# A minibinder on a leucine-rich repeat surface

Target, a leucine-rich repeat domain-containing protein from Photobacterium: MKKVLSSILLFFGGLTLSGCAQHYAAISDIPFADANFKRCVILQGKAYSEQITELKCDGLHISKIKELSNFPNLQQLDLANNHLTQLDISHNPKLELLSVEHNQLSKLKTKYNKQLKVLNVSFNHLTSLDVRKNKELTYLNYSGNHIKDVDIKNNPNLLAPYDKTYVTNGPSN

Starting minibinder: QLPPFLFLFSSEEAKEMAELYKTNDDFRRDVESAIEAFRKSKGNEKSARALFYILRYLLFRARRRR

Here is the predicted structure of the unmutated complex.
Amino acid sequence: MKKVLSSILLFFGGLTLSGCAQHYAAISDIPFADANFKRCVILQGKAYSEQITELKCDGLHISKIKELSNFPNLQQLDLANNHLTQLDISHNPKLELLSVEHNQLSKLKTKYNKQLKVLNVSFNHLTSLDVRKNKELTYLNYSGNHIKDVDIKNNPNLLAPYDKTYVTNGPSN
Amino acid sequence: QLPPFLFLFSSEEAKEMAELYKTNDDFRRDVESAIEAFRKSKGNEKSARALFYILRYLLFRARRRR
Repeated sequence: MKKVLSSILLFFGGLTLSGCAQHYAAISDIPFADANFKRCVILQGKAYSEQITELKCDGLHISKIKELSNFPNLQQLDLANNHLTQLDISHNPKLELLSVEHNQLSKLKTKYNKQLKVLNVSFNHLTSLDVRKNKELTYLNYSGNHIKDVDIKNNPNLLAPYDKTYVTNGPSN
Repeated sequence: QLPPFLFLFSSEEAKEMAELYKTNDDFRRDVESAIEAFRKSKGNEKSARALFYILRYLLFRARRRR
């Protein structure tokens, strides 16, 4: 009896001590920073954050997201046509699809998203983009930013013409 | 004329893609562009996997509201 209770007390639920990231098991417990993002997540109809594998949150007037560490199984994320100025995806290692076009991002770090197949960051305020760790990438759109060039020598799975038709974003922005 | 990659999609996904191909000009144009890129590639497993992920993305994007 006491050994079982001691084991239970050593396993923390809810809040975690791993790397200062929040890991709420119940979606209802997540302290969302943006009501529109909260509404998008709740509309998935899941009780538990581990059940979230896909979020379609396009065109929802979302300005802030600080809660993605709660979704370790997230594979597909659509945040197109929102008002984001920053986005942290470093806690989403299973992410395969990210669409964030038409936001206000000035930077985006994708080095922890090694499963990423599709990346659309078009029409943001990026000045650089580092995809050297995204070796599985098949689609990349960075048009409509302030990026002169992206090093794609580590991205052998990019399919032409997408590889050849992406817009270089020189002074015409 | 959707190629054998349809076996990687569920029957519901394949039906939805066929309907979008008929009714959505942007979807049809982007699908045709992706298939053309695949035909111009070596047609190997790498290019086939790339085509699958691109088509999955195009379907995912087409499901956006208006």

The site spanned the target's strands and neighbouring loops. Binder helix 4 lay across it, running from target N157 and L159, past L97, V118 and Y139, to a charged patch around K56, D78 and E101. Helix 3 also met target L159. Nothing was measured experimentally: all structures and binding effects were computational predictions.

## Helix 3 and its neighbours

The first variant made K40R, at a helix 3 lysine without lasting target contact. Introduced into this binder, it was predicted to be neutral. The arginine found no steady partner either.

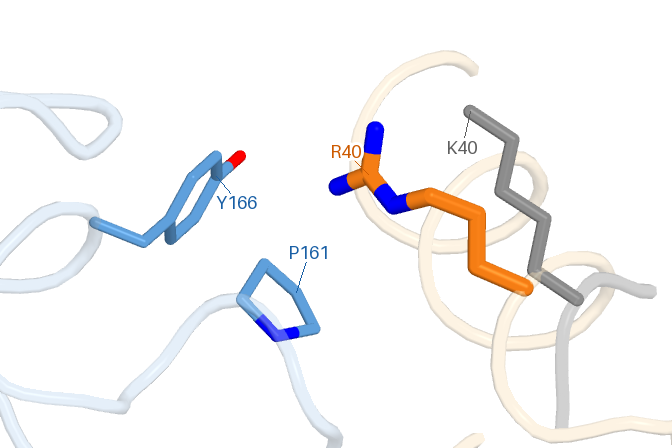
K40R near target P161 and Y166, with the old side chain gray, the new one orange and target residues blue. Only one of the repeated predictions is pictured each time, with dashes for its possible hydrogen bonds; the description keeps to bonds found in a majority of the models.

The next combined F38Y, K46I, R61L and R65N. F38 had grazed target L159, K46 had rested on N157, R65 had brushed D58, and R61 had no stable contact. With these substitutions, the binder was expected to bind far less avidly. It could not be placed reliably, leaving the cause unresolved.

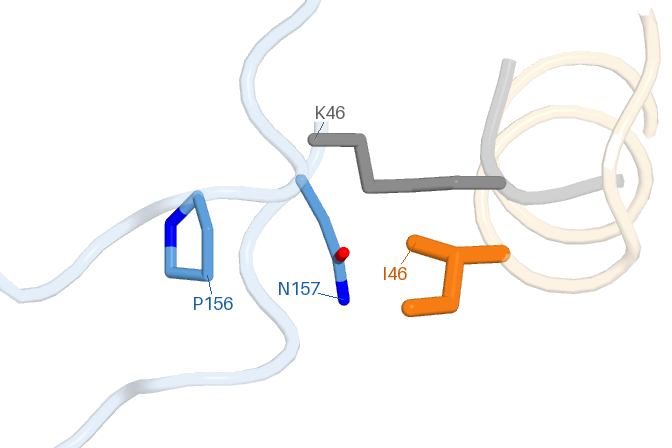
K46I beside target P156 and N157.

S33R replaced a serine that stood clear of the target. Swapping it in left an about equally good binder in the prediction. The arginine just reached target Y166, apparently too lightly to matter.

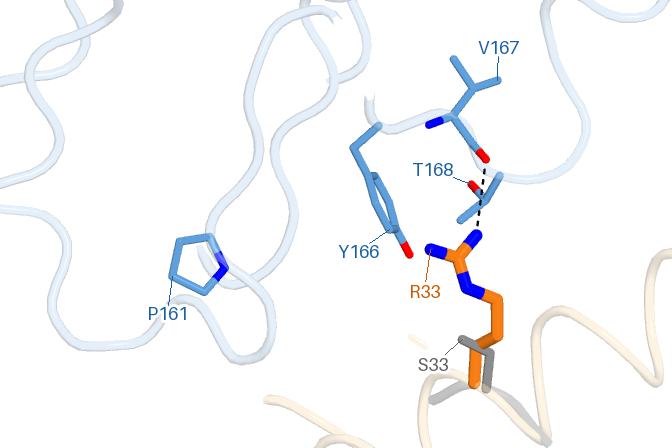
S33R near target P161, Y166, V167 and T168.

## Helix 4 and the charged patch

A37Y, I54V, Y57M and R64K came together. A37 and I54 had touched target L159, and Y57 had lain on L97, V118 and Y139 while hydrogen-bonding to N120. R64's partners included target D78, E101 and S99. The predicted hold was looser. In a shifted pose, M57 kept the hydrophobic contacts without the hydrogen bond, V54 moved to target Y139, and K64 lost the salt bridges. The missing polar bonds may have contributed.

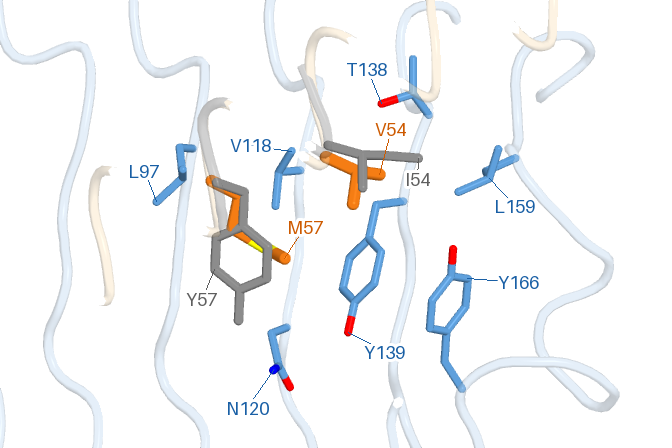
Y57M and I54V among target L97, V118, N120, Y139 and L159.

E32D, S33A, R39L and F52Y changed residues with no persistent target contact. Predicted binding held steady, probably because the replacements also stayed out of the interface.

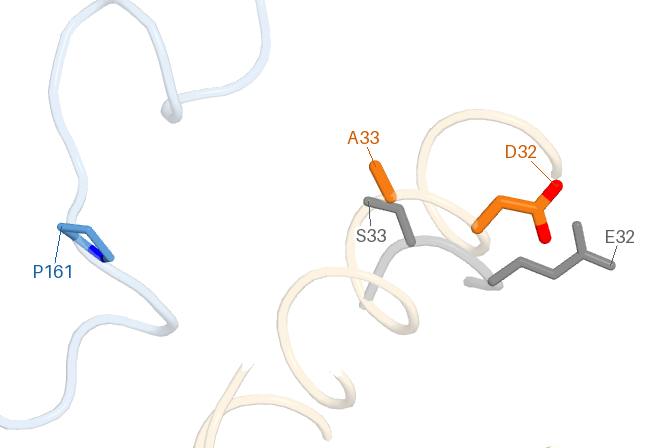
S33A and E32D near target P161.

R61K altered a helix 4 arginine that lacked a steady partner. It was a predicted improvement and became the running best. The pose shifted, and K61 formed salt bridges with target D78 and E101, a hydrogen bond to S99, and another from its backbone to K56. Binder R64 gave up target D78, while R65 settled against K56 and L60. Since the charge was unchanged, lysine's compact ammonium group probably fitted this acidic patch better.

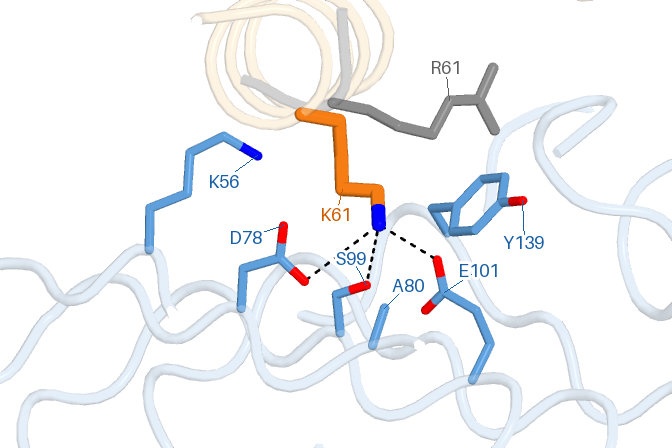
R61K among target K56, D78, S99 and E101.

## The middle of helix 4

The next variant carried K46L, Y53W, I54K and R65M. K46 had contacted target N157, Y53 had met K117, and I54 had covered Y139 and L159. R65 had formed a salt bridge and hydrogen bond with target D58. Together, the substitutions were expected to make binding much less avid. W53 touched more of the target, but K54 scarcely reached Y139, M65 lost the D58 bonds, and binder R56 parted from target E96. Putting a charge at a hydrophobic contact was one plausible cost.

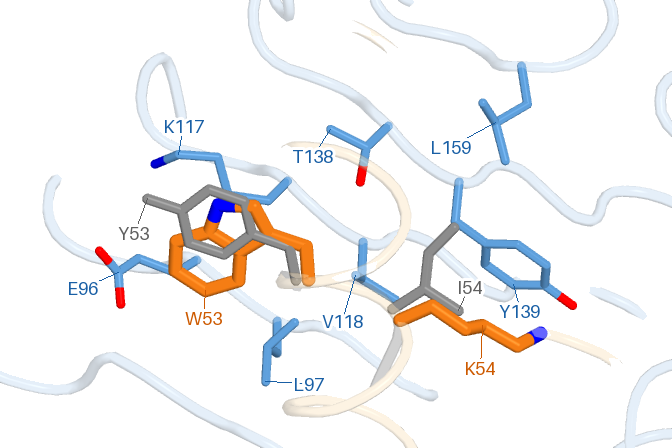
Y53W and I54K among target E96, L97, K117, Y139 and L159.

Y53D alone removed the ring lying against target K117. Swapping it in gave a weaker predicted binder. The aspartate still touched K117 and hydrogen-bonded to target T138, but formed no salt bridge. A broad ring may have suited the lysine's hydrocarbon stem better.

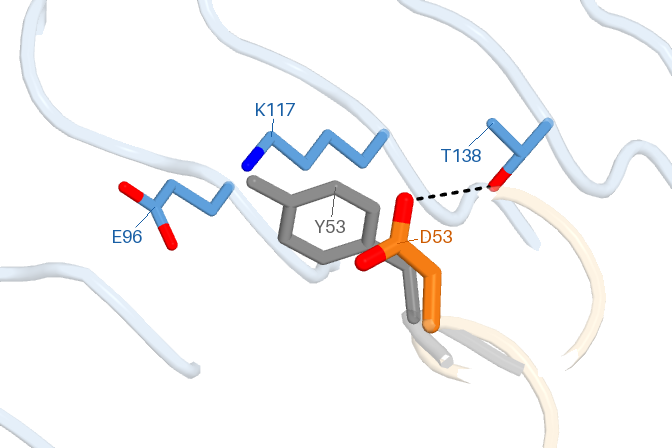
Y53D near target E96, K117 and T138.

R56F replaced the arginine paired with target E96. The modelled hold loosened. F56 met target L97, while binder K61 lost its bonds to K56 and D78. The new hydrophobic contact apparently could not repay the lost charge pairs.

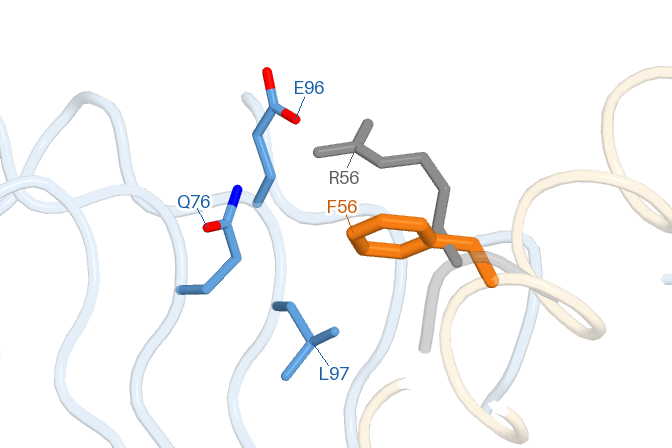
R56F beside target Q76, E96 and L97.

## Around target L159

R29L, E36Q, F38E and L51Y followed. R29 and E36 had no steady contacts, while F38 and L51 skimmed target L159. Predicted binding deteriorated sharply. The replacements made similarly scant contact, but the pose moved, separating binder R56 from target E96 and binder K61 from target D78. Local contacts did not explain this, though the charge at 38 may have disturbed the binder's own packing.

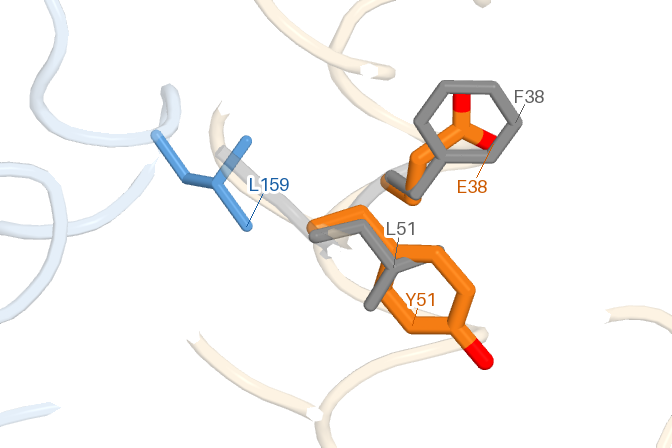
F38E and L51Y near target L159.

S33R was tried again, the serine now grazing target Y166. Introduced into the running best, it was computed to be neutral. The arginine brushed target D163, T165 and Y166 without engaging any firmly.

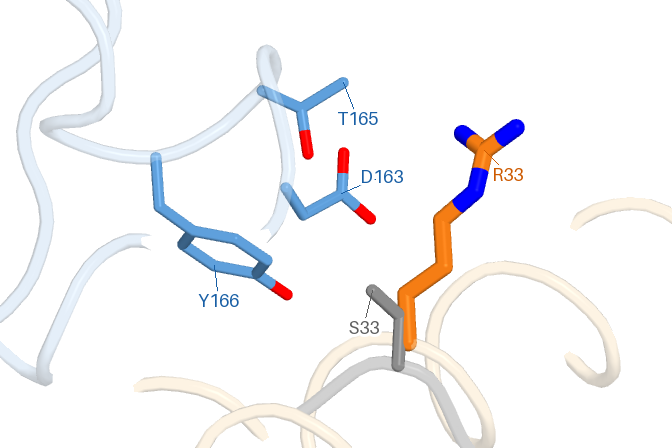
S33R near target D163, T165 and Y166.

R29H, D30Y, A34G and A50D came next. R29 and D30 had been free of steady contact, A34 had skimmed target L159, and A50 had sat against T138 and L159. With this set, the binder was expected to bind far less avidly. H29 and Y30 reached target A160, and D50 paired with K117 but approached the like-charged E136. In the shifted pose, binder F60 left target E54 and Q76. Charge repulsion and a helix-destabilising glycine were both possible causes.

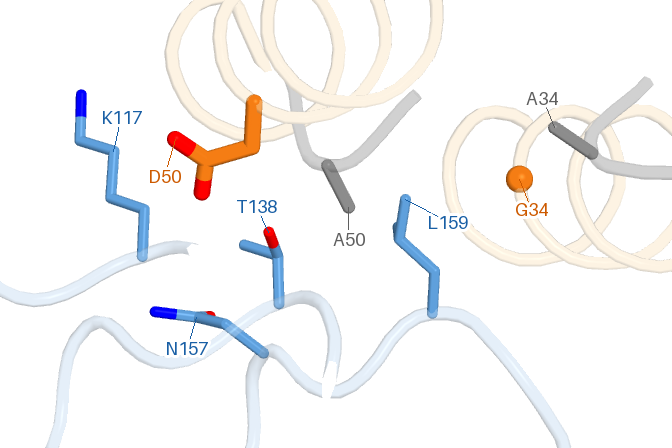
A50D and A34G near target K117, T138, N157 and L159.

Another variant joined D26S, A50Y, Y53I and R65G. D26 had no stable partner, A50 had touched target T138 and L159, Y53 had lain on K117, and R65 had bonded to D58. Swapping these in left a much weaker predicted binder. Y50 added a hydrogen bond to target N157, but I53 left K117, G65 made no lasting contact, and the pose moved. Bulk at 50 may have displaced the helix, although no substitution was isolated.

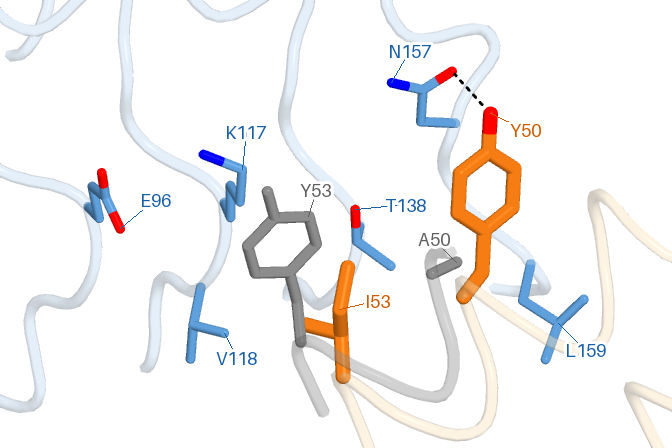
A50Y and Y53I among target K117, T138, N157 and L159.

## The ends of the contact helices

D30E, K46F, A50S and F60S were combined. D30 had stood clear, K46 had met target N157, and A50 had met T138 and L159. F60 had spread over target E54, K56, Q76, D78 and L97. The predicted hold became far looser. F46 and S50 retained their neighbours, but S60 only brushed target K56 and the pose shifted. Losing the ring's broad coverage was the likeliest explanation.

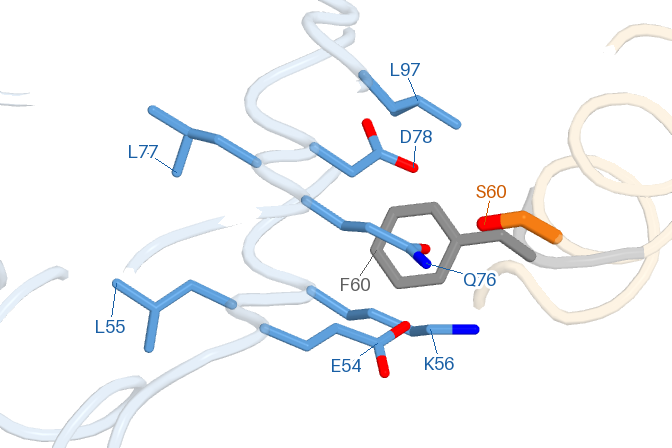
F60S against target E54, K56, Q76, D78 and L97.

K40R returned, with the lysine still lacking a steady partner. Computed binding stayed about the same. The arginine merely grazed target P161.

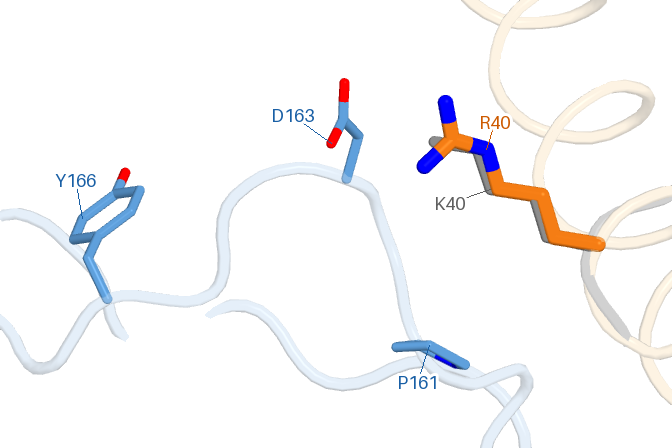
K40R near target P161, D163 and Y166.

S47M lengthened a residue that lightly touched target L159. Introduced alone, it was a predicted setback. M47 lay against target N157 and L159, but binder R56 lost target E96, and binder K61 lost its K56 and D78 contacts. In this background, the local gain seemed to come at the expense of bonds farther along the helix.

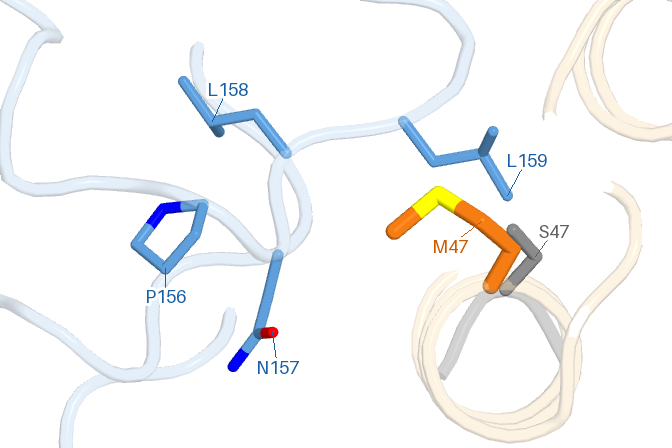
S47M beside target P156, N157, L158 and L159.

Y57R replaced the tyrosine that covered target L97, V118 and Y139 and hydrogen-bonded to N120. With it, the binder was expected to bind far less avidly. No dependable binding arrangement emerged, plausibly because a charged, flexible side chain suited this hydrophobic patch poorly.

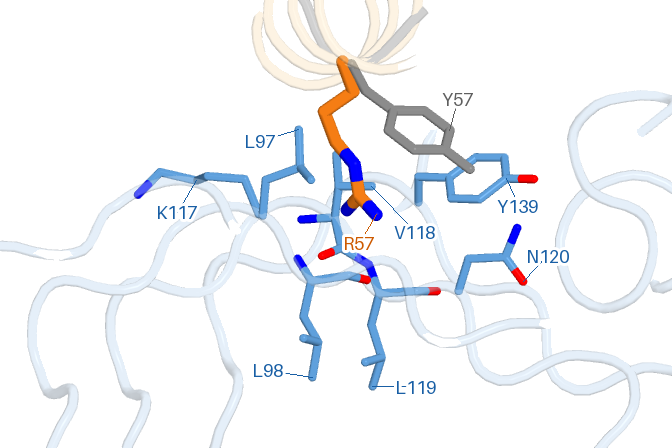
Y57R, laid onto the earlier design's pose, among target L97, V118, N120 and Y139.

S33R and S47M then appeared with A62F and R66Q. S33 had brushed target Y166, S47 had skimmed L159, R66 had grazed L43, and A62 had no steady contact. Swapping in all four gave a stronger predicted binder, the new running best. R33 lay on target Y166 and hydrogen-bonded to the T165 backbone, M47 covered N157 and L159, and F62 and Q66 touched the target only faintly. Binder F60 regained a backbone hydrogen bond to target K56, while K61 released D78. Since S33R alone had been neutral and S47M unfavourable, the gain may have depended on the combination.

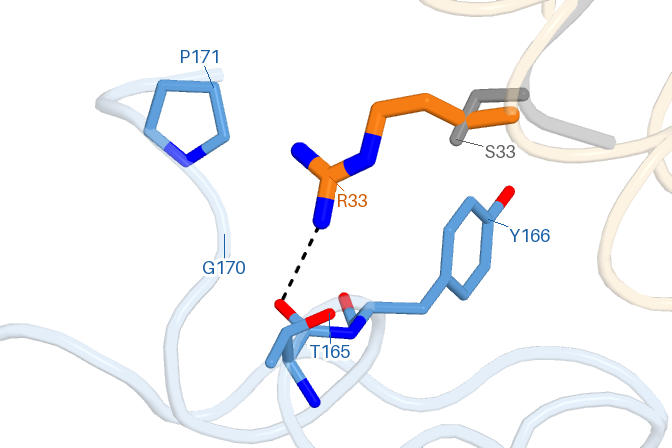
S33R beside target T165, Y166, G170 and P171.

R33A, F38W, S41A and I54Y were made on that design. R33 had engaged target T165 and Y166, F38 and more lightly S41 had touched L159, and I54 had spanned Y139 and L159. The modelled hold was looser. The pose shifted, positions 33, 38 and 41 lost contact, and Y54 kept only target Y139. Binder A37 also left target L159, so uncovering that leucine probably contributed.

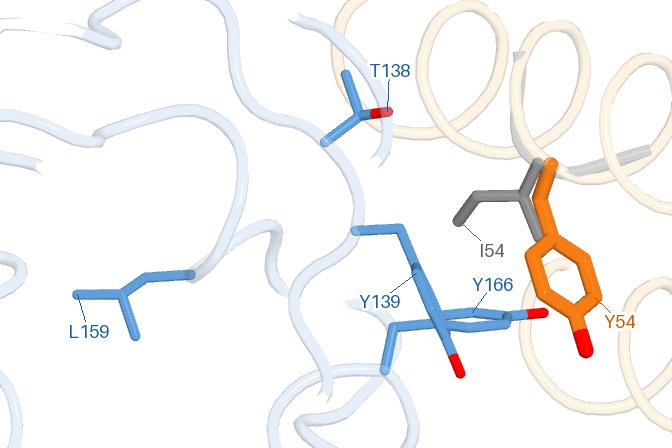
I54Y among target T138, Y139, L159 and Y166.

## The interface as a whole

The best design carried R61K together with S33R, S47M, A62F and R66Q. Its interface was confidently modelled, and its predicted binding was far better than the start's.

Final sequence: QLPPFLFLFSSEEAKEMAELYKTNDDFRRDVERAIEAFRKSKGNEKMARALFYILRYLLFKFRRRQ

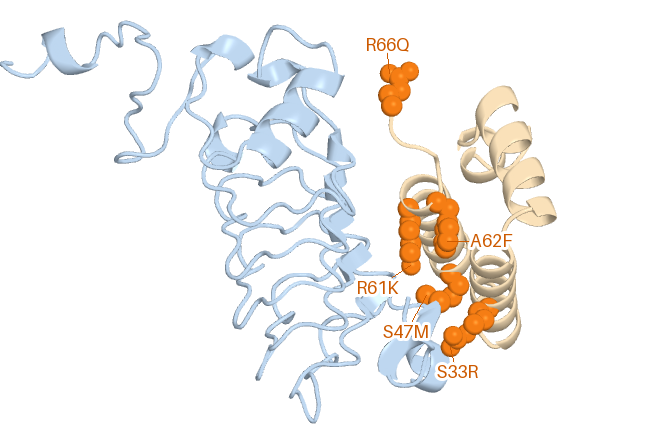
The final complex, with the target pale blue, the binder pale orange and side chains differing from the start as orange spheres.

The predictions favoured an aromatic face on helix 4: Y57 on target L97, V118, Y139 and N120, Y53 against K117, and F60 across the strands near K56. They also favoured positive side chains facing target acids, with R56 at E96, lysine rather than arginine at 61 near E101, and R65 at D58. Around target L159, the preferred design kept hydrophobic A37, F38 and I54, with a small alanine at 50 against T138. R33 and M47 extended the interface but were part of a gain only in combination. The evidence for positions 33, 47, 53, 56, 57 and 61 included single substitutions, while the rest was less certain.

The predictions argued against charging the aromatic positions 53 and 57, or trading R56 for a hydrophobic ring. More tentatively, they disfavoured shrinking F60 and placing charge or bulk at 50 and 54. Added contacts were no guarantee of better predicted binding, especially when existing salt bridges were lost.